A phenylalanine on a loop of 5-formyltetrahydrofolate cyclo-ligase from Jannaschia lies at the centre of our site, with side chains from several helices of a 65-residue minibinder gathered around it.

The target sequence is: MDAMTPDSFTDLKRQARKQSLDARKAATREARASAATRLWAQLRETRGVVIAGYMPKGSEVSPLTAMRALWRDNTICVPVVTAEGAPLRFREWWPGCPTEEGAFGVEIPTEGGWRVPDILIVPLVAFDAGCNRLGYGGGFYDRTLAGLANARTIGLAVEAQRLVQVPREANDRALDYVVTESGVHRRPGTE

The starting binder is: MSWEPVSEKRKRLRRAFEKGDREELRKALAEYEEGLRPMVKAFGYPWDMADDLDPLFAKSKETLQ

Computed backbone of the complex, before any changes:
Amino acid sequence: MDAMTPDSFTDLKRQARKQSLDARKAATREARASAATRLWAQLRETRGVVIAGYMPKGSEVSPLTAMRALWRDNTICVPVVTAEGAPLRFREWWPGCPTEEGAFGVEIPTEGGWRVPDILIVPLVAFDAGCNRLGYGGGFYDRTLAGLANARTIGLAVEAQRLVQVPREANDRALDYVVTESGVHRRPGTE
Amino acid sequence: MSWEPVSEKRKRLRRAFEKGDREELRKALAEYEEGLRPMVKAFGYPWDMADDLDPLFAKSKETLQ
């Protein structure tokens, strides 16, 4: 087998996304809640840093449990798309902050400052044991991570979103960790 | 990037969906889809992910079938 053609690789990614999105949608409420709780437990001793969560869309596992638990001792922020093809910017979030409806019905904070995160909680469609991530295809987090080399990166998912191997490109960046209801997956060489 | 016109179409879709008026829903869905397609493209997403990205869009289509 020679190297895949661009169209074959695109089809592989599309098939991988469909498989893992179907699994994410099928996940039980208990699995989702357990993954969310483990994310909080992983971060429960964190103080005085900037943590980026996200406002969940579609069937994403929600990081809101951790965000609500950590905001008193840290600065919490969430991503905002500011331009096509640009890295994400992050705006301060707190429980009950004013929001407006953005793309796909996602609530976006309208007040608070813009922040540079020390820790990013990253949504994903699929992951593998190496903590390689398959996103929605927009490239926003890939561009954002390129500019935040020192930030710790943590994916949040259910275990059923795991693939044997994520289709990836040479310049894609693995996350440091992926948290699921089953445990914490660590990128080799992390710590 | 401002998606305010698409967001307003989505609010009309949500209201039509909640009201249960099939004619209003059909019109609101068509108008929302016209704005949603270029938005999905601008985000770099494949169109076949639209239902997963926006459950209201998916439910509205199911209701009309």

Every structure and change in binding here is predicted, not measured. That phenylalanine is target F104, and the site also includes the aromatic Y136 and F140, the aliphatic L21 and several charged residues. Each mutant is made from the best design so far, the incumbent, and compared with it.

Problem. Determine whether predicted binding rises after D52->A, in the binder's third helix.

Solution. No, it falls steeply. Binder D52 rests against target L21 and forms a salt bridge with target K25. Alanine cannot pair with a lysine, and the mutant has no reliable placement on the target. We can infer that the charge matters in this version of the binder. The starting design remains the incumbent.

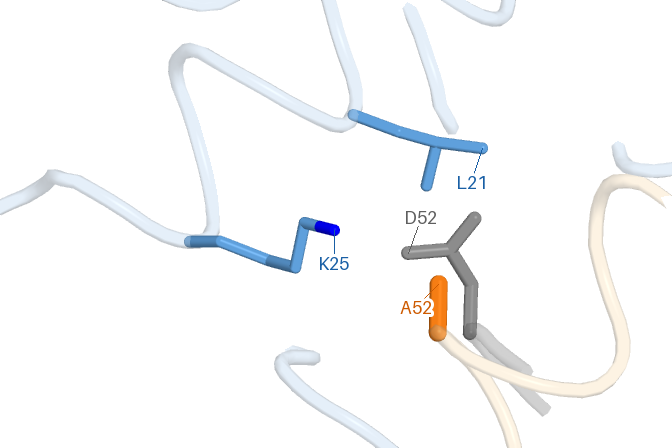
D52->A is laid onto the earlier design's pose near target L21 and K25, with the old side chain gray, the new one orange and target residues blue. The close-ups each come from a single predicted structure, whose polar contacts are dashed; the text follows the consensus of the predictions, so the two can differ.

Problem. Is the M39->H mutant, altered in the second helix, predicted to be the better binder?

Solution. No, it is predicted to be comparable. The methionine lies against target A103 and F104, whereas histidine makes no lasting contact. Elsewhere, binder R10 leaves F104, while binder W3 settles against target G102 and A103 and hydrogen bonds to the G102 backbone. Gains and losses may cancel, and we keep M39.

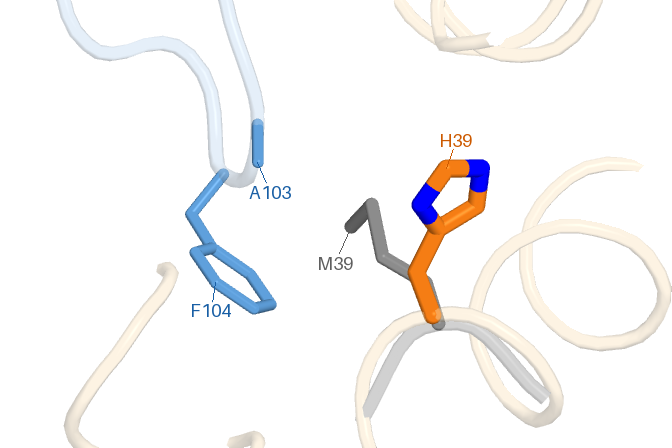
M39->H is shown with target A103 and F104.

Problem. Does Y45->W, in the loop after the second helix, do anything to predicted binding?

Solution. Yes, it greatly weakens it. Binder Y45 fits against target F104, Y136 and G138, and with tryptophan the complex becomes uncertain. Both side chains are aromatic, so the likely difficulty is the larger ring system, or perhaps the missing hydroxyl. The tyrosine stays.

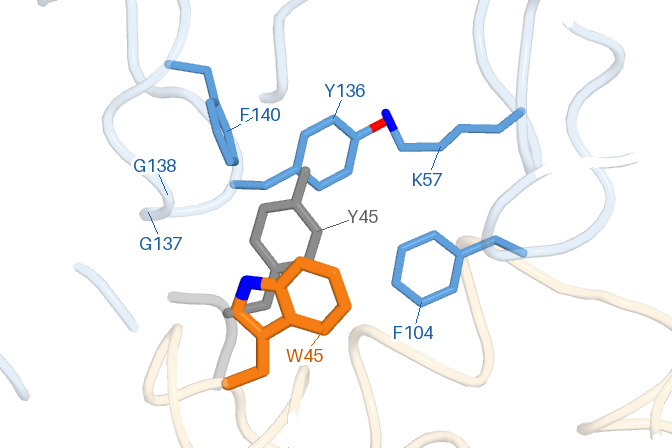
Y45->W is overlaid on the earlier design's pose among target K57, F104, Y136, G137, G138 and F140.

Problem. Determine whether computed binding rises after E34->Q, in the second helix.

Solution. No, it stays flat. Neither glutamate nor glutamine engages the target steadily here, which probably explains why removing the charge has so little effect. The incumbent is unchanged.

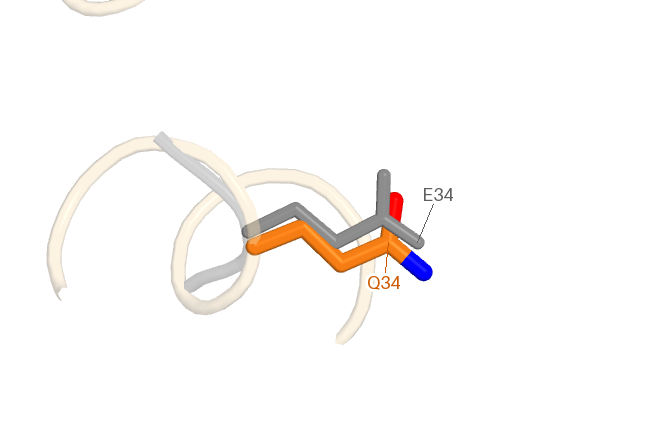
E34->Q is shown with no target residue close enough to draw.

Problem. Is the W3->I mutant, altered in the first helix, predicted to bind better?

Solution. Yes, it is predicted to be better. Neither the incumbent's tryptophan nor the new isoleucine holds a steady contact with the target, so the contacts do not explain the gain. This mutant becomes the incumbent, and I3 is carried forward.

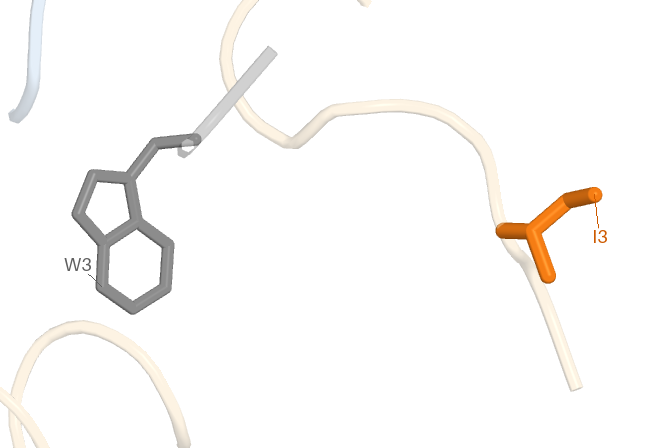
W3->I is shown with the old binder laid onto the new pose and no target residue near enough to draw.

Problem. With I3 in place, does D52->A do anything to modelled binding?

Solution. Yes, it weakens it severely again. In this incumbent the aspartate pairs with target K18 as well as K25, and still touches L21. The alanine mutant finds no convincing pose, which suggests that the edit at position 3 does not make up for the lost charge. We retain D52.

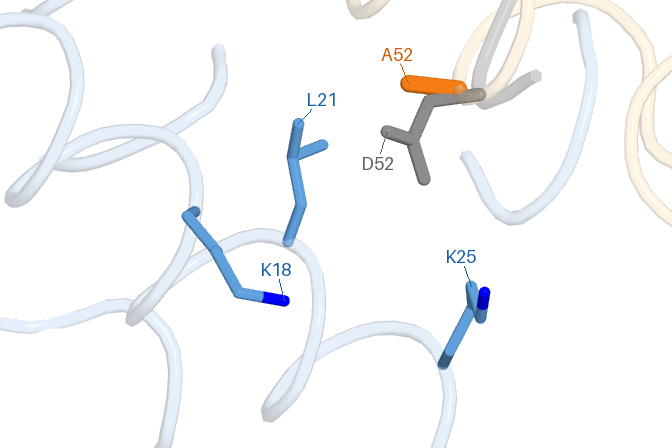
D52->A is shown beside target K18, L21 and K25.

Problem. Determine whether predicted binding rises after Y45->M.

Solution. No, it falls. Methionine still reaches target F104 and Y136 but gives up the tyrosine's contact with G138. A flexible hydrophobic chain seems able to do part of the ring's job without covering the same surface. The edit is dropped.

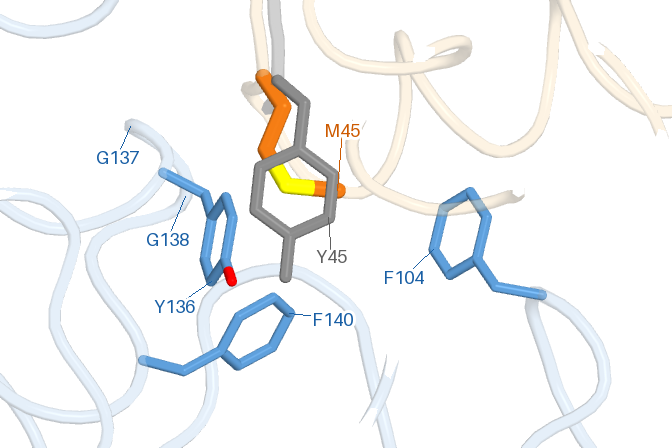
Y45->M is shown among target F104, Y136, G137, G138 and F140.

Problem. Is the M39->E mutant expected to be the better binder?

Solution. No, it is expected to be about equal. Glutamate keeps the methionine's contact with target A103 and loses the one with F104. Since histidine is also tolerated, position 39 probably contributes little: touching the central residue need not make a side chain essential. M39 remains.

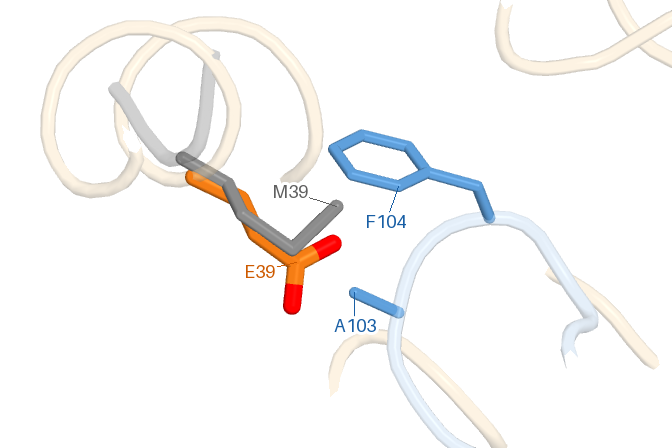
M39->E is shown next to target A103 and F104.

Problem. Does P55->N, in the fourth helix, do anything to computed binding?

Solution. Yes, it weakens it sharply. The proline sits against target G58, and the asparagine mutant cannot be placed with confidence. Glycine leaves its backbone open to close approach, which may suit a compact nonpolar ring. Proline also restricts the binder's own backbone, so either packing or local shape could be at stake. We keep it.

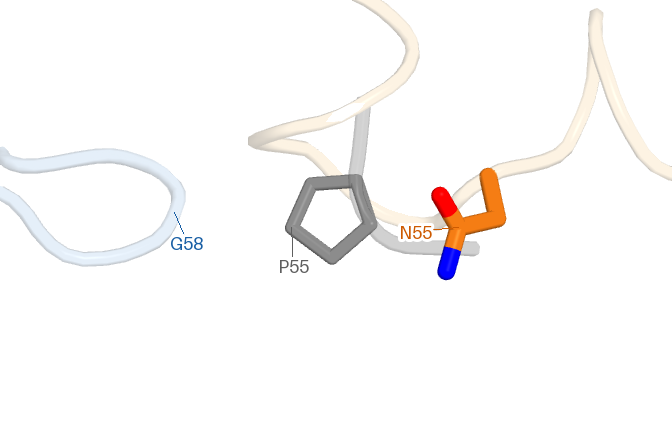
P55->N is shown opposite target G58.

Problem. Determine whether modelled binding rises after Y45->R.

Solution. No, it falls a long way. The tyrosine's fit against target F104, Y136 and G138 gives way to an unresolved complex. Arginine brings a positive charge into a largely aromatic patch near target K57. Taken with tryptophan and methionine, this suggests a preference for an uncharged ring of tyrosine's size, and Y45 stays.

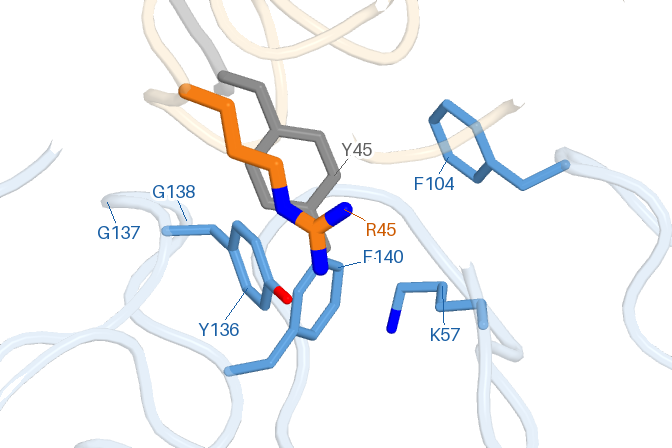
Y45->R is shown with target K57, F104, Y136, G137, G138 and F140.

Problem. Is the A42->N mutant, altered in the second helix, predicted to be the better binder?

Solution. No, it is predicted to be far worse. The alanine only grazes target E84, yet the mutant has no dependable pose. So faint a contact hardly explains the loss. Asparagine may be too large for the space, or its lower tendency to form helices may matter. The incumbent stands.

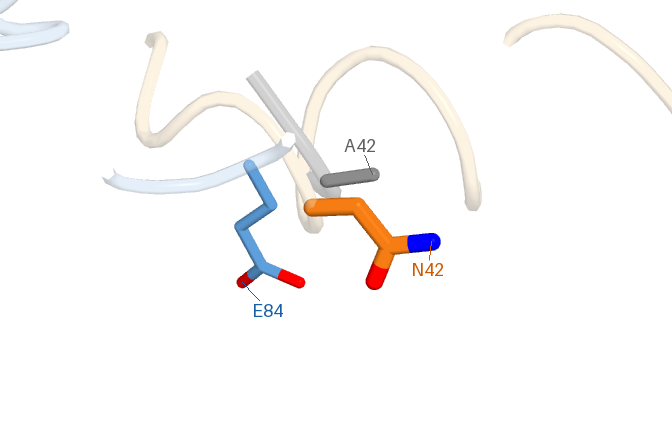
A42->N is shown beside target E84.

Problem. Does D52->R do anything to predicted binding?

Solution. Yes, it weakens it greatly. The aspartate lies on target L21 and pairs with K18 and K25, while the arginine mutant settles into no trustworthy arrangement. A long, positive side chain would plausibly repel those lysines and crowd the space beside them. The edit is set aside.

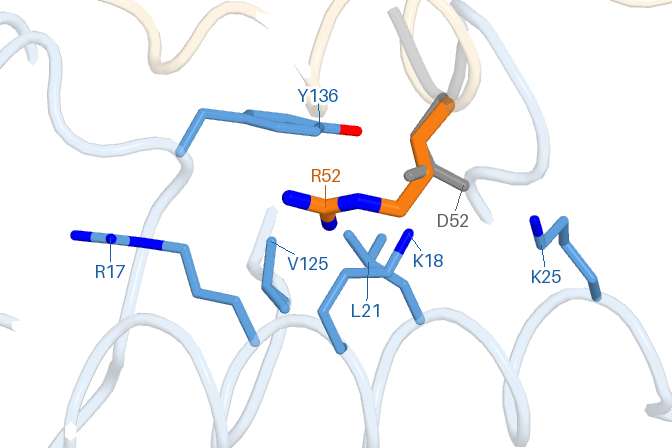
D52->R is laid onto the earlier design's pose near target R17, K18, L21, K25, V125 and Y136.

Problem. Determine whether computed binding rises after M49->S, in the third helix.

Solution. No, it drops heavily. In the incumbent, this methionine lies along R17 and L21 of a target helix; with serine, the binder's position is uncertain. A short polar side chain probably cannot cover the leucine or the hydrocarbon stem of the arginine. We keep M49.

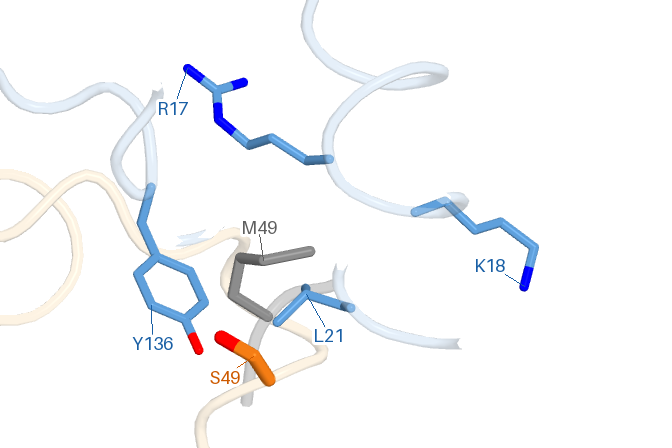
M49->S is shown with target R17, K18, L21 and Y136.

Problem. Is the D48->E/D52->A mutant, with both edits in the third helix, predicted to be the better binder?

Solution. Yes, it is predicted to be better. Binder E48 touches target R14 and forms a salt bridge with it, just as D48 does. Binder A52 loses the lysine salt bridges, keeps target L21 and gains Y136. Elsewhere, binder F43 now meets target E84, binder Y45 and P46 meet target G137, and binder L53 leaves target K57.

Recall that D52->A alone does very badly in this same background, so its effect depends on position 48. Perhaps the longer glutamate holds target R14 while letting the helix settle differently, bringing the alanine against Y136. Without a mutant carrying D48->E alone, we cannot say whether the alanine helps or is merely tolerated. Both edits pass into the new incumbent.

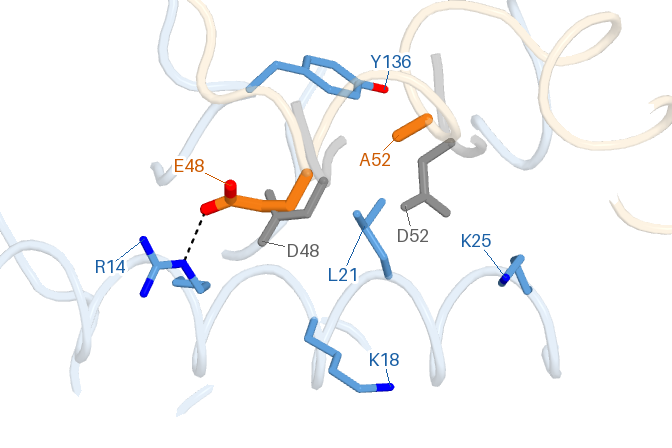
D48->E/D52->A is shown with target R14, K18, L21, K25 and Y136.

Problem. Does L53->F, also in the third helix, do anything to modelled binding?

Solution. Yes, it weakens it drastically. Leucine nestles against target F104 and Y136, and the phenylalanine mutant yields no credible complex. Aromatic neighbours do not guarantee room for another ring, and this one is probably too bulky or rigid for the space. L53 is retained.

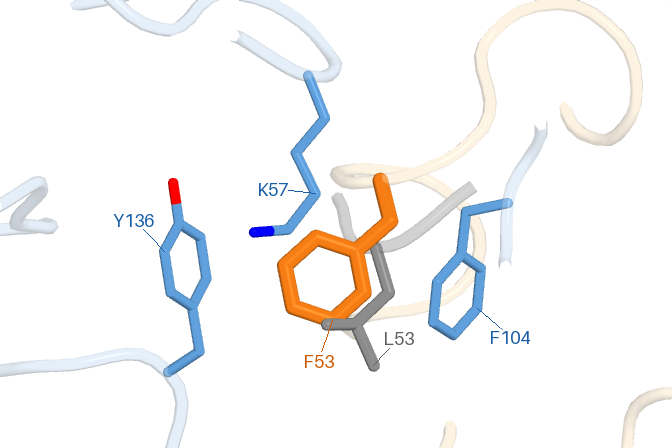
L53->F is shown near target K57, F104 and Y136.

Problem. Determine whether predicted binding rises after R14->E/P55->Q, in the binder's first and fourth helices.

Solution. No, it falls steeply. Binder R14, distinct from the target's R14, forms a salt bridge with target E101, and binder P55 meets target G58. The mutant has no well-defined pose. Setting glutamate against glutamate should be unfavourable, and we have seen another replacement of this proline do badly, but the loss cannot be divided between the edits. Neither is kept.

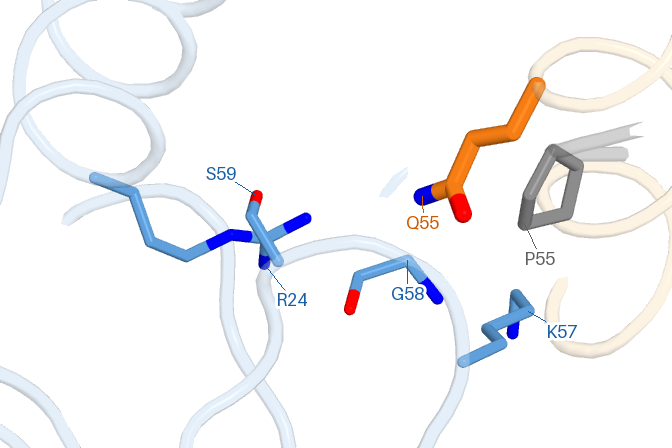
P55->Q is overlaid on the earlier design's pose near target R24, K57, G58 and S59.

Problem. Is the S7->I mutant, altered in the first helix, predicted to be the better binder?

Solution. Yes, it is predicted to be far better. Serine has no steady partner on the target, whereas isoleucine lies against E101 and G102 of a target strand. The larger nonpolar side chain probably covers surface that the glycine leaves exposed, right beside the salt bridges to E101. I7 joins the incumbent.

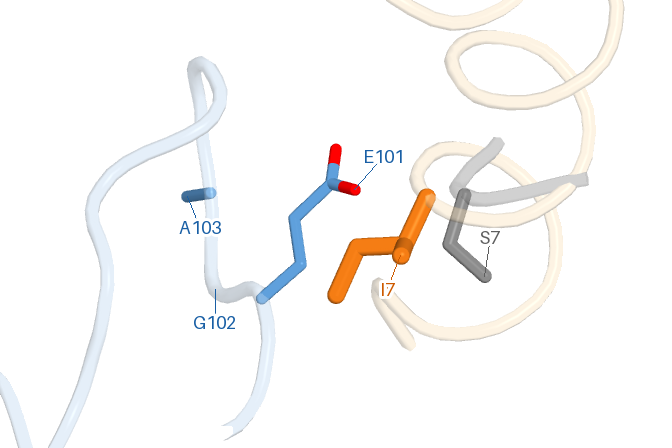
S7->I is shown with target E101, G102 and A103.

The best design overall carries W3->I/S7->I/D48->E/D52->A. It is predicted to bind far better than the start, and its interface is modelled with confidence.

Its sequence is: MSIEPVIEKRKRLRRAFEKGDREELRKALAEYEEGLRPMVKAFGYPWEMADALDPLFAKSKETLQ

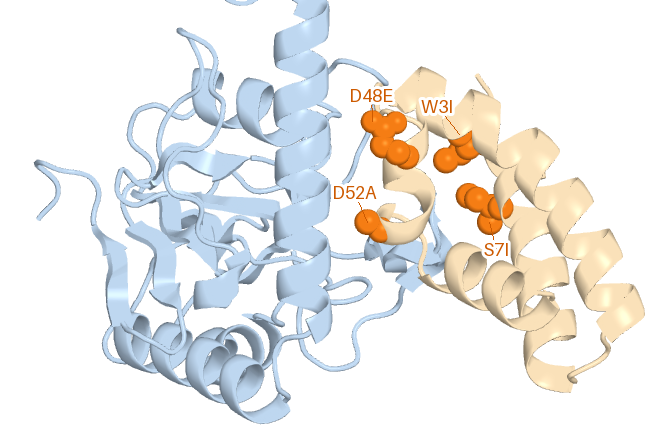
The whole final complex is shown with the target pale blue, the binder pale orange and the side chains that differ from the start as orange spheres.

What, then, does this target want from a binder? The predictions favour a closely fitted hydrophobic surface around target F104 and Y136, supplied by binder L36, V40, F43, Y45 and L53, although the first three are supported by contacts alone. Tyrosine is preferred at 45 and leucine at 53. Along the target's strand, they favour isoleucine at binder position 7, next to R10 and R14, whose positive charges pair with target E101. Isoleucine at 3 is also favoured, for no evident reason.

Against the target's helix, the predictions favour a long nonpolar side chain at binder position 49 and an acidic one facing the basic residues: keep aspartate at 52, or use alanine there together with glutamate at 48. Binder positions 34 and 39 tolerate the edits tried. The things to avoid are larger rings at 45 or 53, positive charge at 45 or 52, a short polar residue at 49, and asparagine in place of the compact A42 or P55.